Side-chain changes in a minibinder against an RNA 2',3'-cyclic phosphodiesterase

The target was the RNA 2',3'-cyclic phosphodiesterase of a Planctomycetaceae bacterium.

Target sequence: MAAPVRLFIAAAVPPGTALRRLMRELGELDPGLRLVDGDLHLTLKFLGDTPWERTVEVTDMLRAICERAPSCELNLQGIGAFPRLERPQVVWAGIAPTEPVVALAREIESTCAELGFPREDRPYRPHVTLARVKGRPSRELPGWIASHASTTFHGFELNEVTLYQSELRRSGPVYTPLASVPLAMGN

Starting binder sequence: MDADEILKQMAEEFDDEDDFKQFLRDFPNYEDLYEVLEDYGAAFGLSEKEVEELFELVLEFIAR

The predicted pose of the binder on its target:
């Protein structure tokens, strides 16, 4: 049997000049962080280890959902951390407005559950990962994050959803797009 | 180091088991949790399979 593949569903997020500058500042503040290198993304559903043959049914599901789901304009807005500000592991940028993204993620979640994929048991919170903490974070990191909680960055259009494969390499995870599906035109 | 030992080592940084469990539950979704475990596992030289085993143990741990 072929080994399973790790899958997730996401939208690509183009980096803007202000966000790139902020990420450089973040890297200088805390050299122990692993900054996201390359393309940013907004995750809609984590599928996890999945038999390769199931990629076709997931792609077909996405086509059916996305042909009815309107494109929308979003902004990256605010910097935060998970799981706790005082003990952060992930530094992220927020999304506004959240409602159209939450609606899309909820429909994907429900349809994936009908296909037998496990449900998330937490409310969906749209975000774009900027960095992950390796080891002990800088003592200055929580204050820096809080100082950017209301910062607004660039806008982008959510108009395409992609099924990604994630592979772990020595240099970190590598993401390969397997299928990209356009959303319907917005109003 | 195997997945059980790594989980125990992670727990040593917390006051008690409930605090550690809540910390893991405070991740907003399984992707973020998985990616943090992936980074932690890389520090110990875990293979992709061993990271999957660690993730499964963590899910079982936070469910009980």
């Amino acid at each position: 049997m072929a080994a399973p593949v790790r899958l997730f569903i996401a939208a690509a997020v183009p980096p803007g000049t202000a966000l790139r500058r902020l990420m450089r500042e973040l890297g200088e503040l805390d050299p122990g962080l692993r900054l996201v290198d390359g393309d940013l993304h907004l995750t809609l559903k984590f599928l996890g280890d999945t038999p390769w043959e199931r990629t076709v049914e997931v792609t077909d599901m996405l086509r059916a959902i996305c042909e009815r789901a309107p494109s929308c304009e979003l902004n990256l807005q605010g910097i935060g951390a998970f799981p706790r500000l005082e003990r952060p592991q992930v530094v992220w940028a927020g999304i506004a407005p959240t409602e159209p993204v939450v609606a899309l993620a909820r429909e994907i979640e429900s349809t994936c559950a009908e296909l037998g994929f496990p449900r998330e048991d937490r409310p969906y919170r749209p975000h774009v990962t900027l960095a992950r903490v390796k080891g002990r974070p800088s003592r200055e990191l929580p204050g820096w994050i809080a100082s950017h909680a209301s910062t607004t960055f660039h806008g982008f259009e959510l108009n395409e959803v992609t099924l990604y494969q994630s592979e772990l390499r020595r240099s970190g995870p590598v993401y390969t797009p397997l299928a990209s599906v356009p959303l319907a035109m917005g109003n | 180091m195997d997945a059980d030992e790594i989980l125990k080592q992670m727990a040593e940084e917390f006051d008690d088991e409930d605090d550690f469990k809540q910390f893991l539950r405070d991740f907003p979704n399984y992707e973020d949790l998985y990616e943090v475990l992936e980074d932690y596992g890389a520090a110990f030289g875990l293979s992709e399979k061993e990271v999957e085993e660690l993730f499964e143990l963590v899910l079982e741990f936070i469910a009980r």

All structures and changes in binding described here were computed, and none was measured.

The first candidate carried Asp32Asn/Glu38Thr, in the binder's third helix, and was predicted to be tolerated. Asn32 preserved the aspartate's hydrogen bond to target His127, an interaction that needs no charge. Thr38 still lay against target Leu168 but gave up the glutamate's salt bridge to target Arg6. With no net gain, the starting sequence remained the working design.

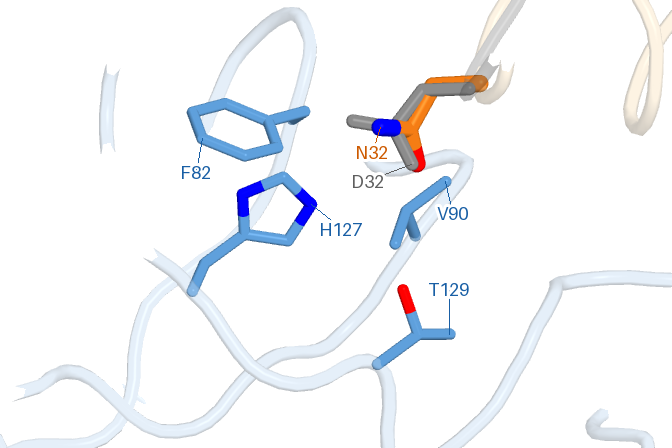
Binder Asp32Asn near target His127 and Thr129, with the old side chain gray, the new one orange and target residues blue. Here and below, any dashes link polar atoms that lie close in one sampled model; the text goes by what most predictions agree on, which may be fewer bonds.

Phe23Tyr, in the second helix, left predicted affinity about level. Either ring rested against Pro83, Arg84, Arg87 and Gln89 of the target, and the new hydroxyl added hydrogen bonds to Gln89 and the Arg87 backbone. Such bonds may only repay the cost of taking a polar group out of water. Phe23 stayed.

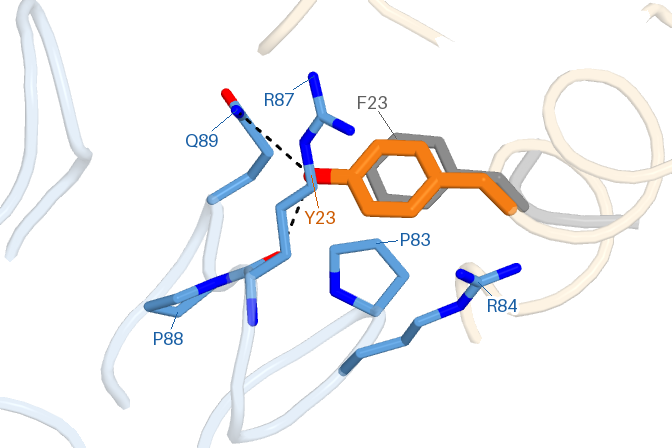
Binder Phe23Tyr beside target Pro83, Arg84, Arg87 and Gln89.

Tyr30Asn/Ala42Gln, both in the third helix, gave a predicted gain. Asn30 lost the tyrosine's contact with target Phe46, stayed against target Glu120 with its backbone hydrogen bond intact, and bonded to target Arg122. Where alanine had made no stable contact, Gln42 reached target Leu168 and hydrogen-bonded to the backbone of target Arg169. Binder Arg25 lost a backbone bond to Arg122. Either new amide could have contributed, and the pair entered the working design.

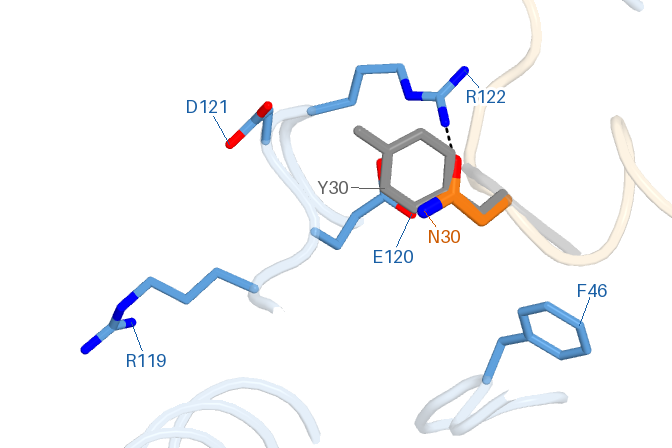
Binder Tyr30Asn with target Phe46, Glu120 and Arg122.

Arg25Trp/Asn30Ala/Glu35Pro was predicted to be severely damaging and was discarded. The binder could not be placed reliably on the target, so only the old contacts offered clues. Arg25 had merely grazed target Arg122, Asn30 had bonded to it, and Glu35 had formed a salt bridge with target Arg132 and a hydrogen bond with target Tyr175. Proline lacks a backbone NH and may have distorted the third helix, although it was not tested alone.

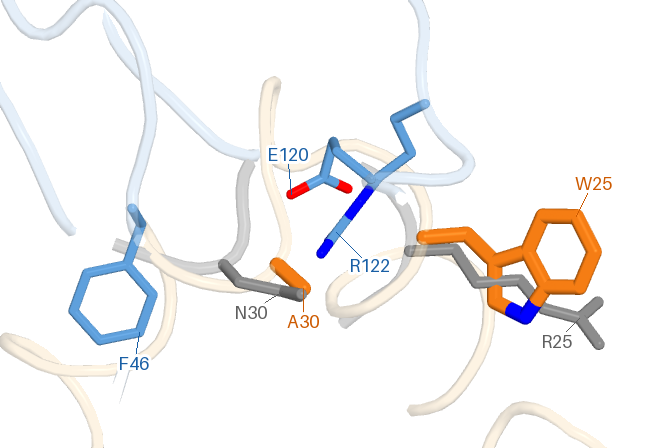
Binder Asn30Ala and Arg25Trp, overlaid on the earlier pose, with target Phe46, Glu120 and Arg122.

With Asn29Ser/Tyr34Gln/Glu52His, predicted binding hardly moved. Ser29, in the loop before the third helix, only brushed target Glu120, where asparagine had packed. Gln34 still touched target Arg6 but lost the tyrosine's hydrogen bond to it and its contact with target Phe46. His52, in the fourth helix, ended both a salt bridge to Arg6 and a close approach of like charges at target Asp49. Binder Asp39 and Glu48 also lost salt bridges. Relief of repulsion may have offset these losses, and the changes were not kept.

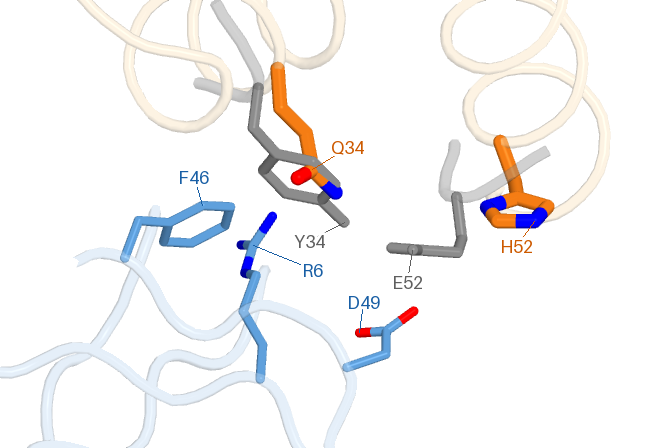
Binder Tyr34Gln and Glu52His around target Arg6, Phe46 and Asp49.

Asp26His/Glu31Lys brought a large predicted loss, with no trustworthy model of the complex, and was dropped. Asp26, in the second helix, had touched target Pro83 and paired with target Arg84. Glu31, in the third, had hydrogen-bonded to target His41 and Thr43 beside Phe46. Removing two acids and adding a base might have weakened attraction to this arginine-rich surface, but neither change could be singled out.

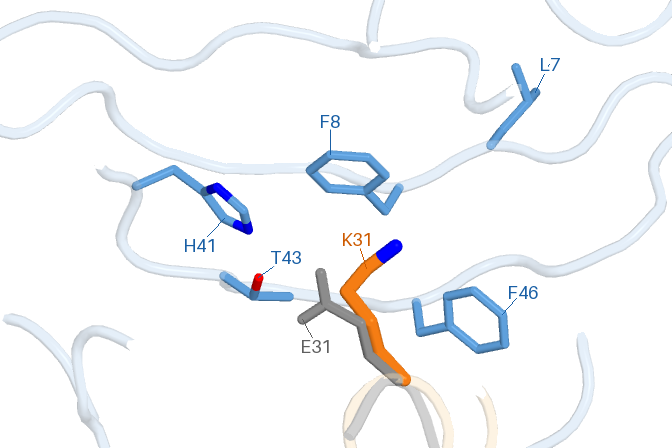
Binder Glu31Lys, superimposed on the earlier pose, near target Phe8, His41, Thr43 and Phe46.

For Glu13Leu/Asp19Asn/Asn29Asp, predicted affinity fell sharply, and the changes were rejected. No dependable pose emerged. Glu13 and Asp19, in the first and second helices, had formed salt bridges with Arg87 and Arg84 on one target loop, and neither replacement carried a charge. Asp29 also put an acid where asparagine had lain against target Glu120. Lost attraction, new repulsion or both could have been responsible.

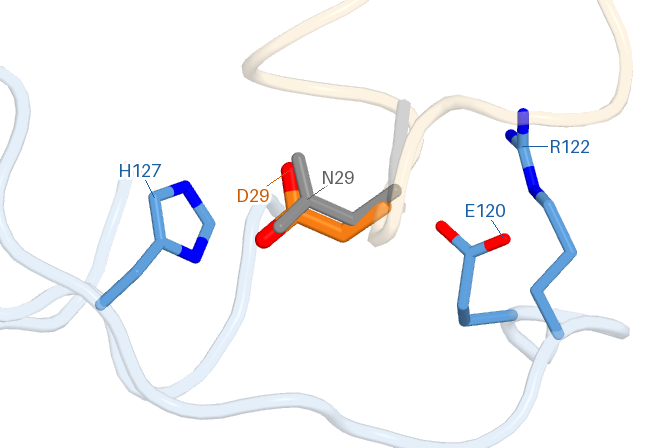
Binder Asn29Asp, set onto the earlier pose, with target Glu120, Arg122 and His127.

Asp26Gly/Phe27Ile was predicted to be neutral. Gly26 surrendered the salt bridge to target Arg84 and the contact with target Pro83, but its backbone bonded to target Arg125. In the adjoining loop, Ile27 retained the phenylalanine's Pro83 contact and backbone bond to target Arg122 while losing target Gln89. Binder Asp32 replaced Asp39 as a partner of target Arg132. These exchanges apparently balanced, and the working design was unchanged.

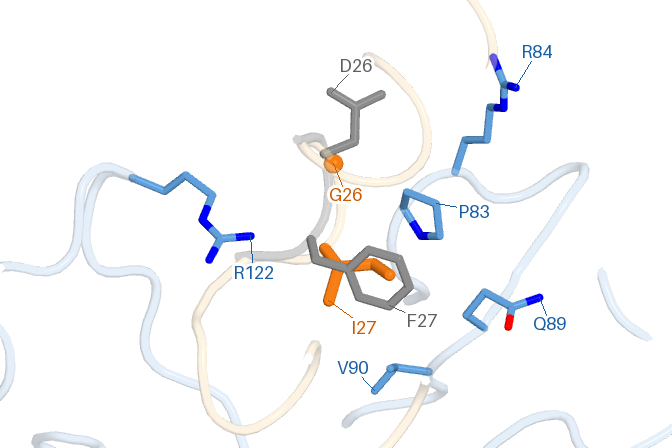
Binder Phe27Ile and Asp26Gly among target Pro83, Arg84, Gln89 and Arg122.

Glu31His was predicted to be strongly advantageous. Histidine kept the hydrogen bond to target Thr43 and the packing against Thr43 and Phe46, gave up the hydrogen bond to target His41, and newly reached target Phe8. A largely neutral ring probably suited these aromatic strand residues better than a carboxylate, which is costly to shield from water. The gain belonged to this single change, and His31 joined the working design.

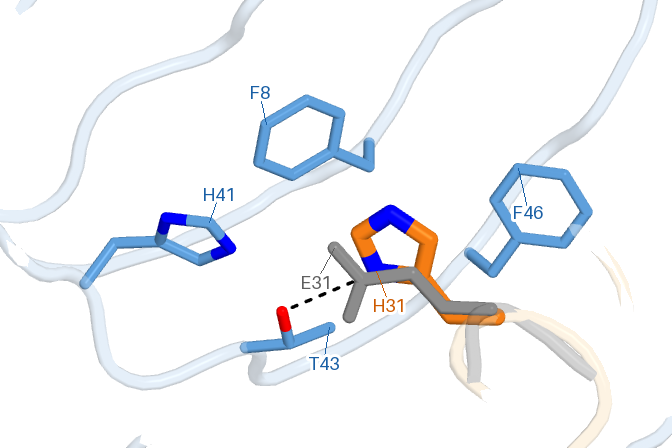
Binder Glu31His against target Phe8, His41, Thr43 and Phe46.

Pro28Gly/Tyr34Phe/Glu52Ser raised predicted affinity further. In the loop, Gly28 made only glancing contacts where proline had rested on target Phe82 and His127. Nearby, the backbones of binder Leu24 and Arg25 gained bonds to target Arg122 and binder Phe27 reached target Val90, though binder Asp26 lost its salt bridge. Phe34 still packed against target Arg6 and Phe46 without the hydroxyl's bond. Ser52 hydrogen-bonded to both Arg6 and target Asp49, replacing a glutamate that attracted one and repelled the other. A more adaptable loop or reduced repulsion may have helped, and all three changes were carried forward together.

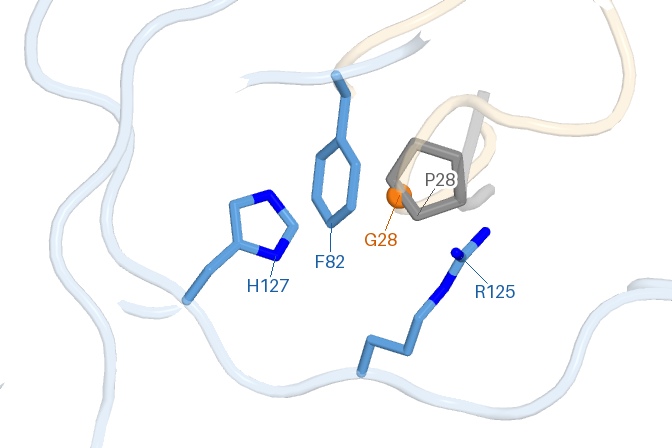
Binder Pro28Gly near target Phe82, Arg125 and His127.

Phe23Tyr/Asn30Asp produced no clear predicted gain or loss and was set aside. Tyr23 again kept the ring's contacts and bonded to the backbone of target Arg87. Asp30 turned the hydrogen bond with target Arg122 into a salt bridge, but brought negative charge close to target Glu120. Between an acid and a base, the attraction and repulsion plausibly cancelled.

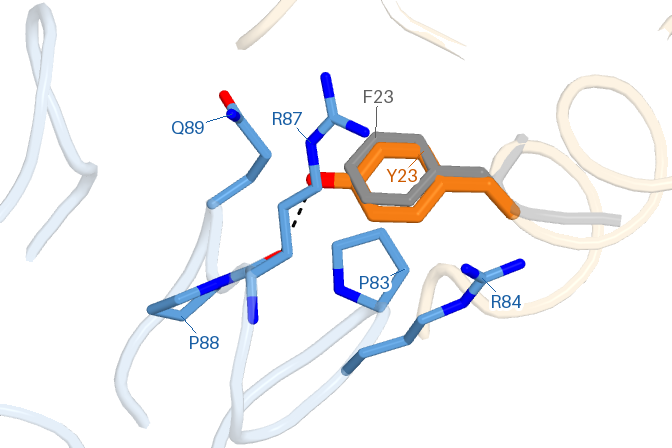
Binder Phe23Tyr with target Pro83, Arg84, Arg87 and Gln89.

Asp26Gly alone was predicted to be tolerated. The aspartate, by now without its salt bridge, had simply leaned on target Pro83. Glycine traded that contact for a backbone bond to target Arg125, while binder Arg25 lost its backbone bond to target Arg122. The side chain seemed dispensable here, but removing it offered no benefit, so Asp26 remained.

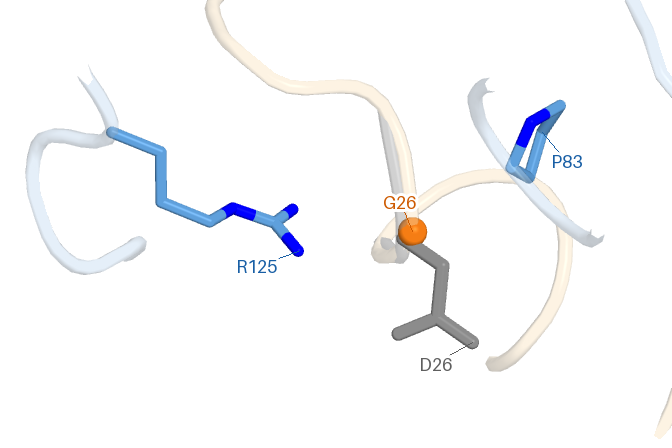
Binder Asp26Gly with target Pro83 and Arg125.

Arg25Tyr, in the second helix, made little difference to predicted binding. The backbone hydrogen bond to target Arg122 survived, as main-chain bonds often do when a side chain is replaced. The ring added packing against target Asp121 and Arg122, while binder Val36 lost touch with target Gln89. The extra surface brought no evident advantage, and Arg25 was retained.

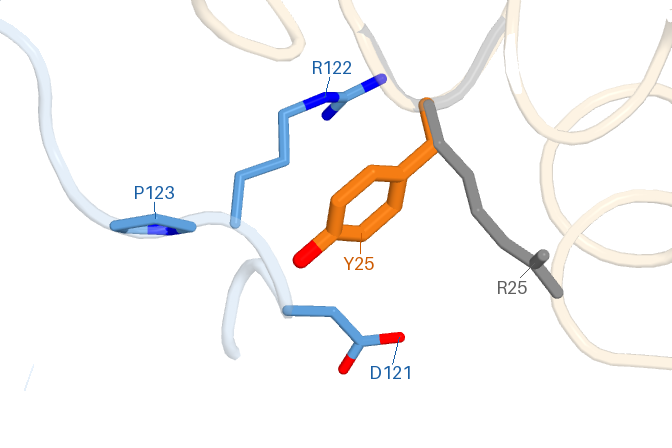
Binder Arg25Tyr beside target Asp121, Arg122 and Pro123.

After Asp39Asn, in the third helix, predicted affinity held steady. Salt bridges to target Arg132 and Lys134 gave way to hydrogen bonds with target Arg34 and the backbone of target Val133. Binder Asp32 picked up a salt bridge to Arg132, suggesting that neighboring acids could cover for one another. The working design kept Asp39.

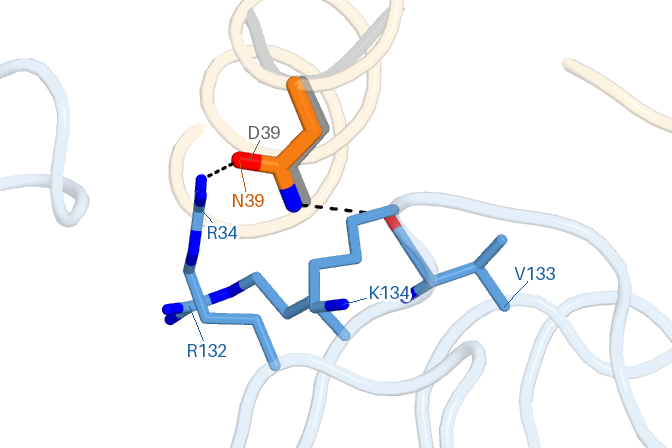
Binder Asp39Asn among target Arg34, Arg132, Val133 and Lys134.

Glu13Met/Phe34Ala/Glu35Ala was predicted to be damaging and was not adopted. Met13 kept a backbone bond to target Arg87 but could not form the salt bridge. Ala34 still touched target Phe46 but no longer reached target Arg6. Ala35 lost the salt bridge to target Arg132 and the contacts with target Tyr175. Binder His31 and Val36 each shed a contact too. The loss may have been cumulative, since both charge pairing and packing were reduced.

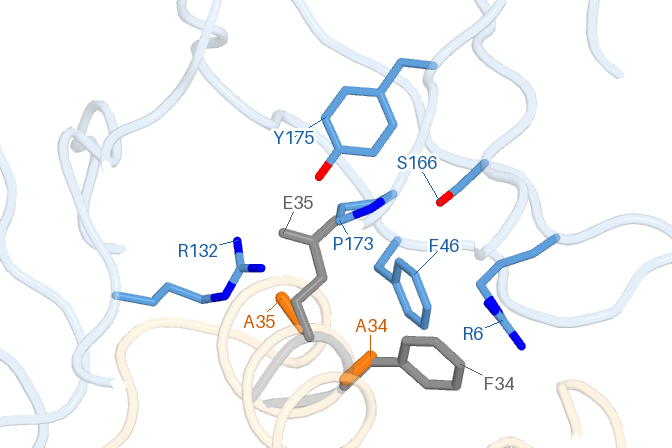
Binder Glu35Ala and Phe34Ala with target Arg6, Phe46, Arg132 and Tyr175.

His31Lys/Gln42Met came out about even in predicted affinity, and the working design stood. Lys31 packed against target Phe8, Thr43 and Phe46, left His41, and hydrogen-bonded to Tyr175 instead of Thr43. Met42 kept the contact with target Leu168 and exchanged the bond to the Arg169 backbone for packing on Arg170. Lysine's hydrocarbon stem could apparently stand in for the ring, so the earlier loss with Asp26His/Glu31Lys did not reflect a general intolerance of lysine here.

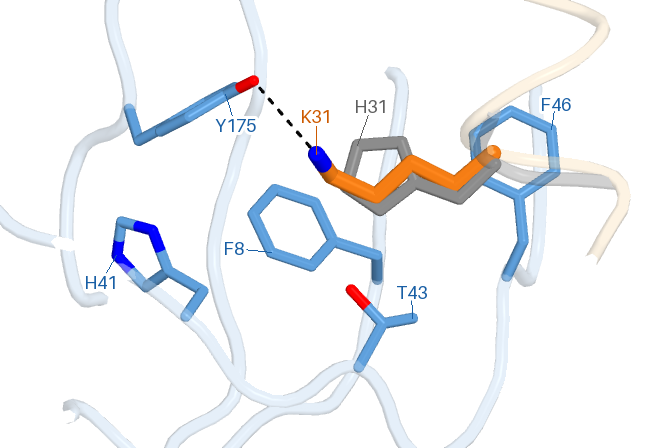
Binder His31Lys near target Phe8, Thr43, Phe46 and Tyr175.

Arg25Tyr/Asn29Ser was also predicted to be tolerated, without improvement, and was passed over. Tyr25 kept the backbone bond to target Arg122, packed against that residue and bonded to the backbone of target Asp121. Ser29, like the asparagine it replaced, only skimmed target Glu120, Arg122 and His127. Neither side chain appeared to be an anchor.

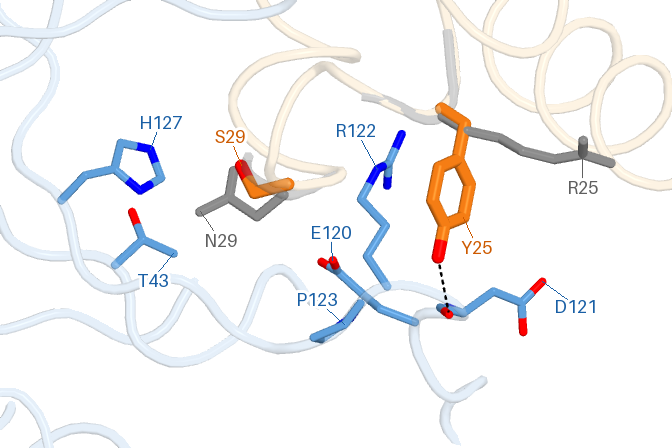
Binder Arg25Tyr and Asn29Ser with target Glu120, Asp121, Arg122 and His127.

Glu35Ser left predicted binding essentially unchanged and was not taken up. Serine still touched target Arg132 but lost the salt bridge and the hydrogen bond to target Tyr175. Binder His31 bonded to Tyr175 instead, perhaps compensating. Losing this glutamate's charge was therefore unlikely, by itself, to explain the losses in the candidates with proline or alanine here.

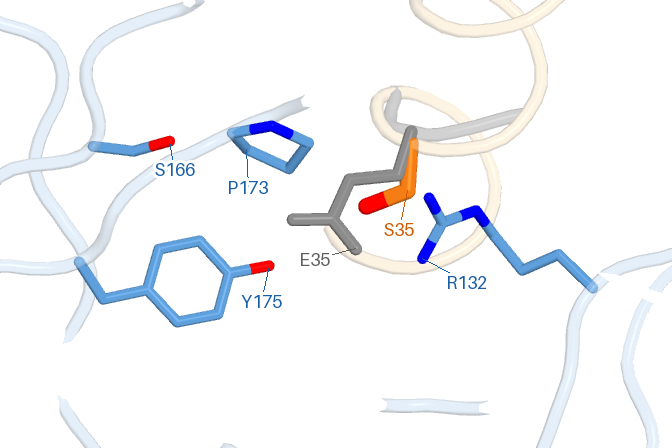
Binder Glu35Ser beside target Arg132, Pro173 and Tyr175.

The best design combined Pro28Gly/Tyr30Asn/Glu31His/Tyr34Phe/Ala42Gln/Glu52Ser. Its predicted affinity was far above that of the start, and its interface was modelled with confidence.

Final binder sequence: MDADEILKQMAEEFDDEDDFKQFLRDFGNNHDLFEVLEDYGQAFGLSEKEVSELFELVLEFIAR

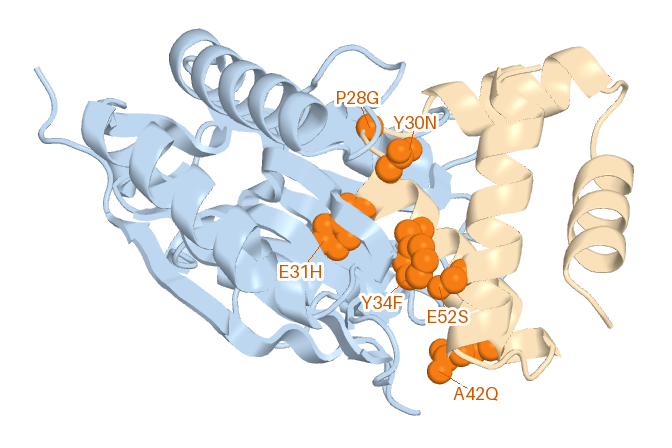
The final complex, with the target pale blue, the binder pale orange and the side chains that differ from the start as orange spheres.

The predictions favored a third helix lying across the target's strands, with the clearest preference at binder position 31. There, target Phe8, His41, Thr43 and Phe46 suited a side chain that could both pack and hydrogen-bond: histidine rather than glutamate, with lysine tolerated alongside Met42. Binder Phe34 and Phe55 also covered Phe46, while Phe23 and Phe27 lay against target Pro83 and Gln89.

Near the target's acids, neutral polar residues were favored, with Asn30 between Glu120 and Arg122 and Ser52 between Asp49 and Arg6. These, like the flexible Gly28 and the longer reach of Gln42 toward target Leu168, were supported only as parts of combined changes.

The predictions also favored keeping binder Glu13 and Asp19 opposite target Arg87 and Arg84, since candidates lacking one or both fared worse, though always with other changes present. The charges at binder positions 26, 35 and 39 could each be spared, and extra hydrogen bonds from tyrosine at 23 or 25 brought no gain. The features to avoid, on this computed evidence, were proline within the third helix, an acid at position 29 next to target Glu120, the Asp26His/Glu31Lys pairing, and stripping several charge pairs and packing contacts at once.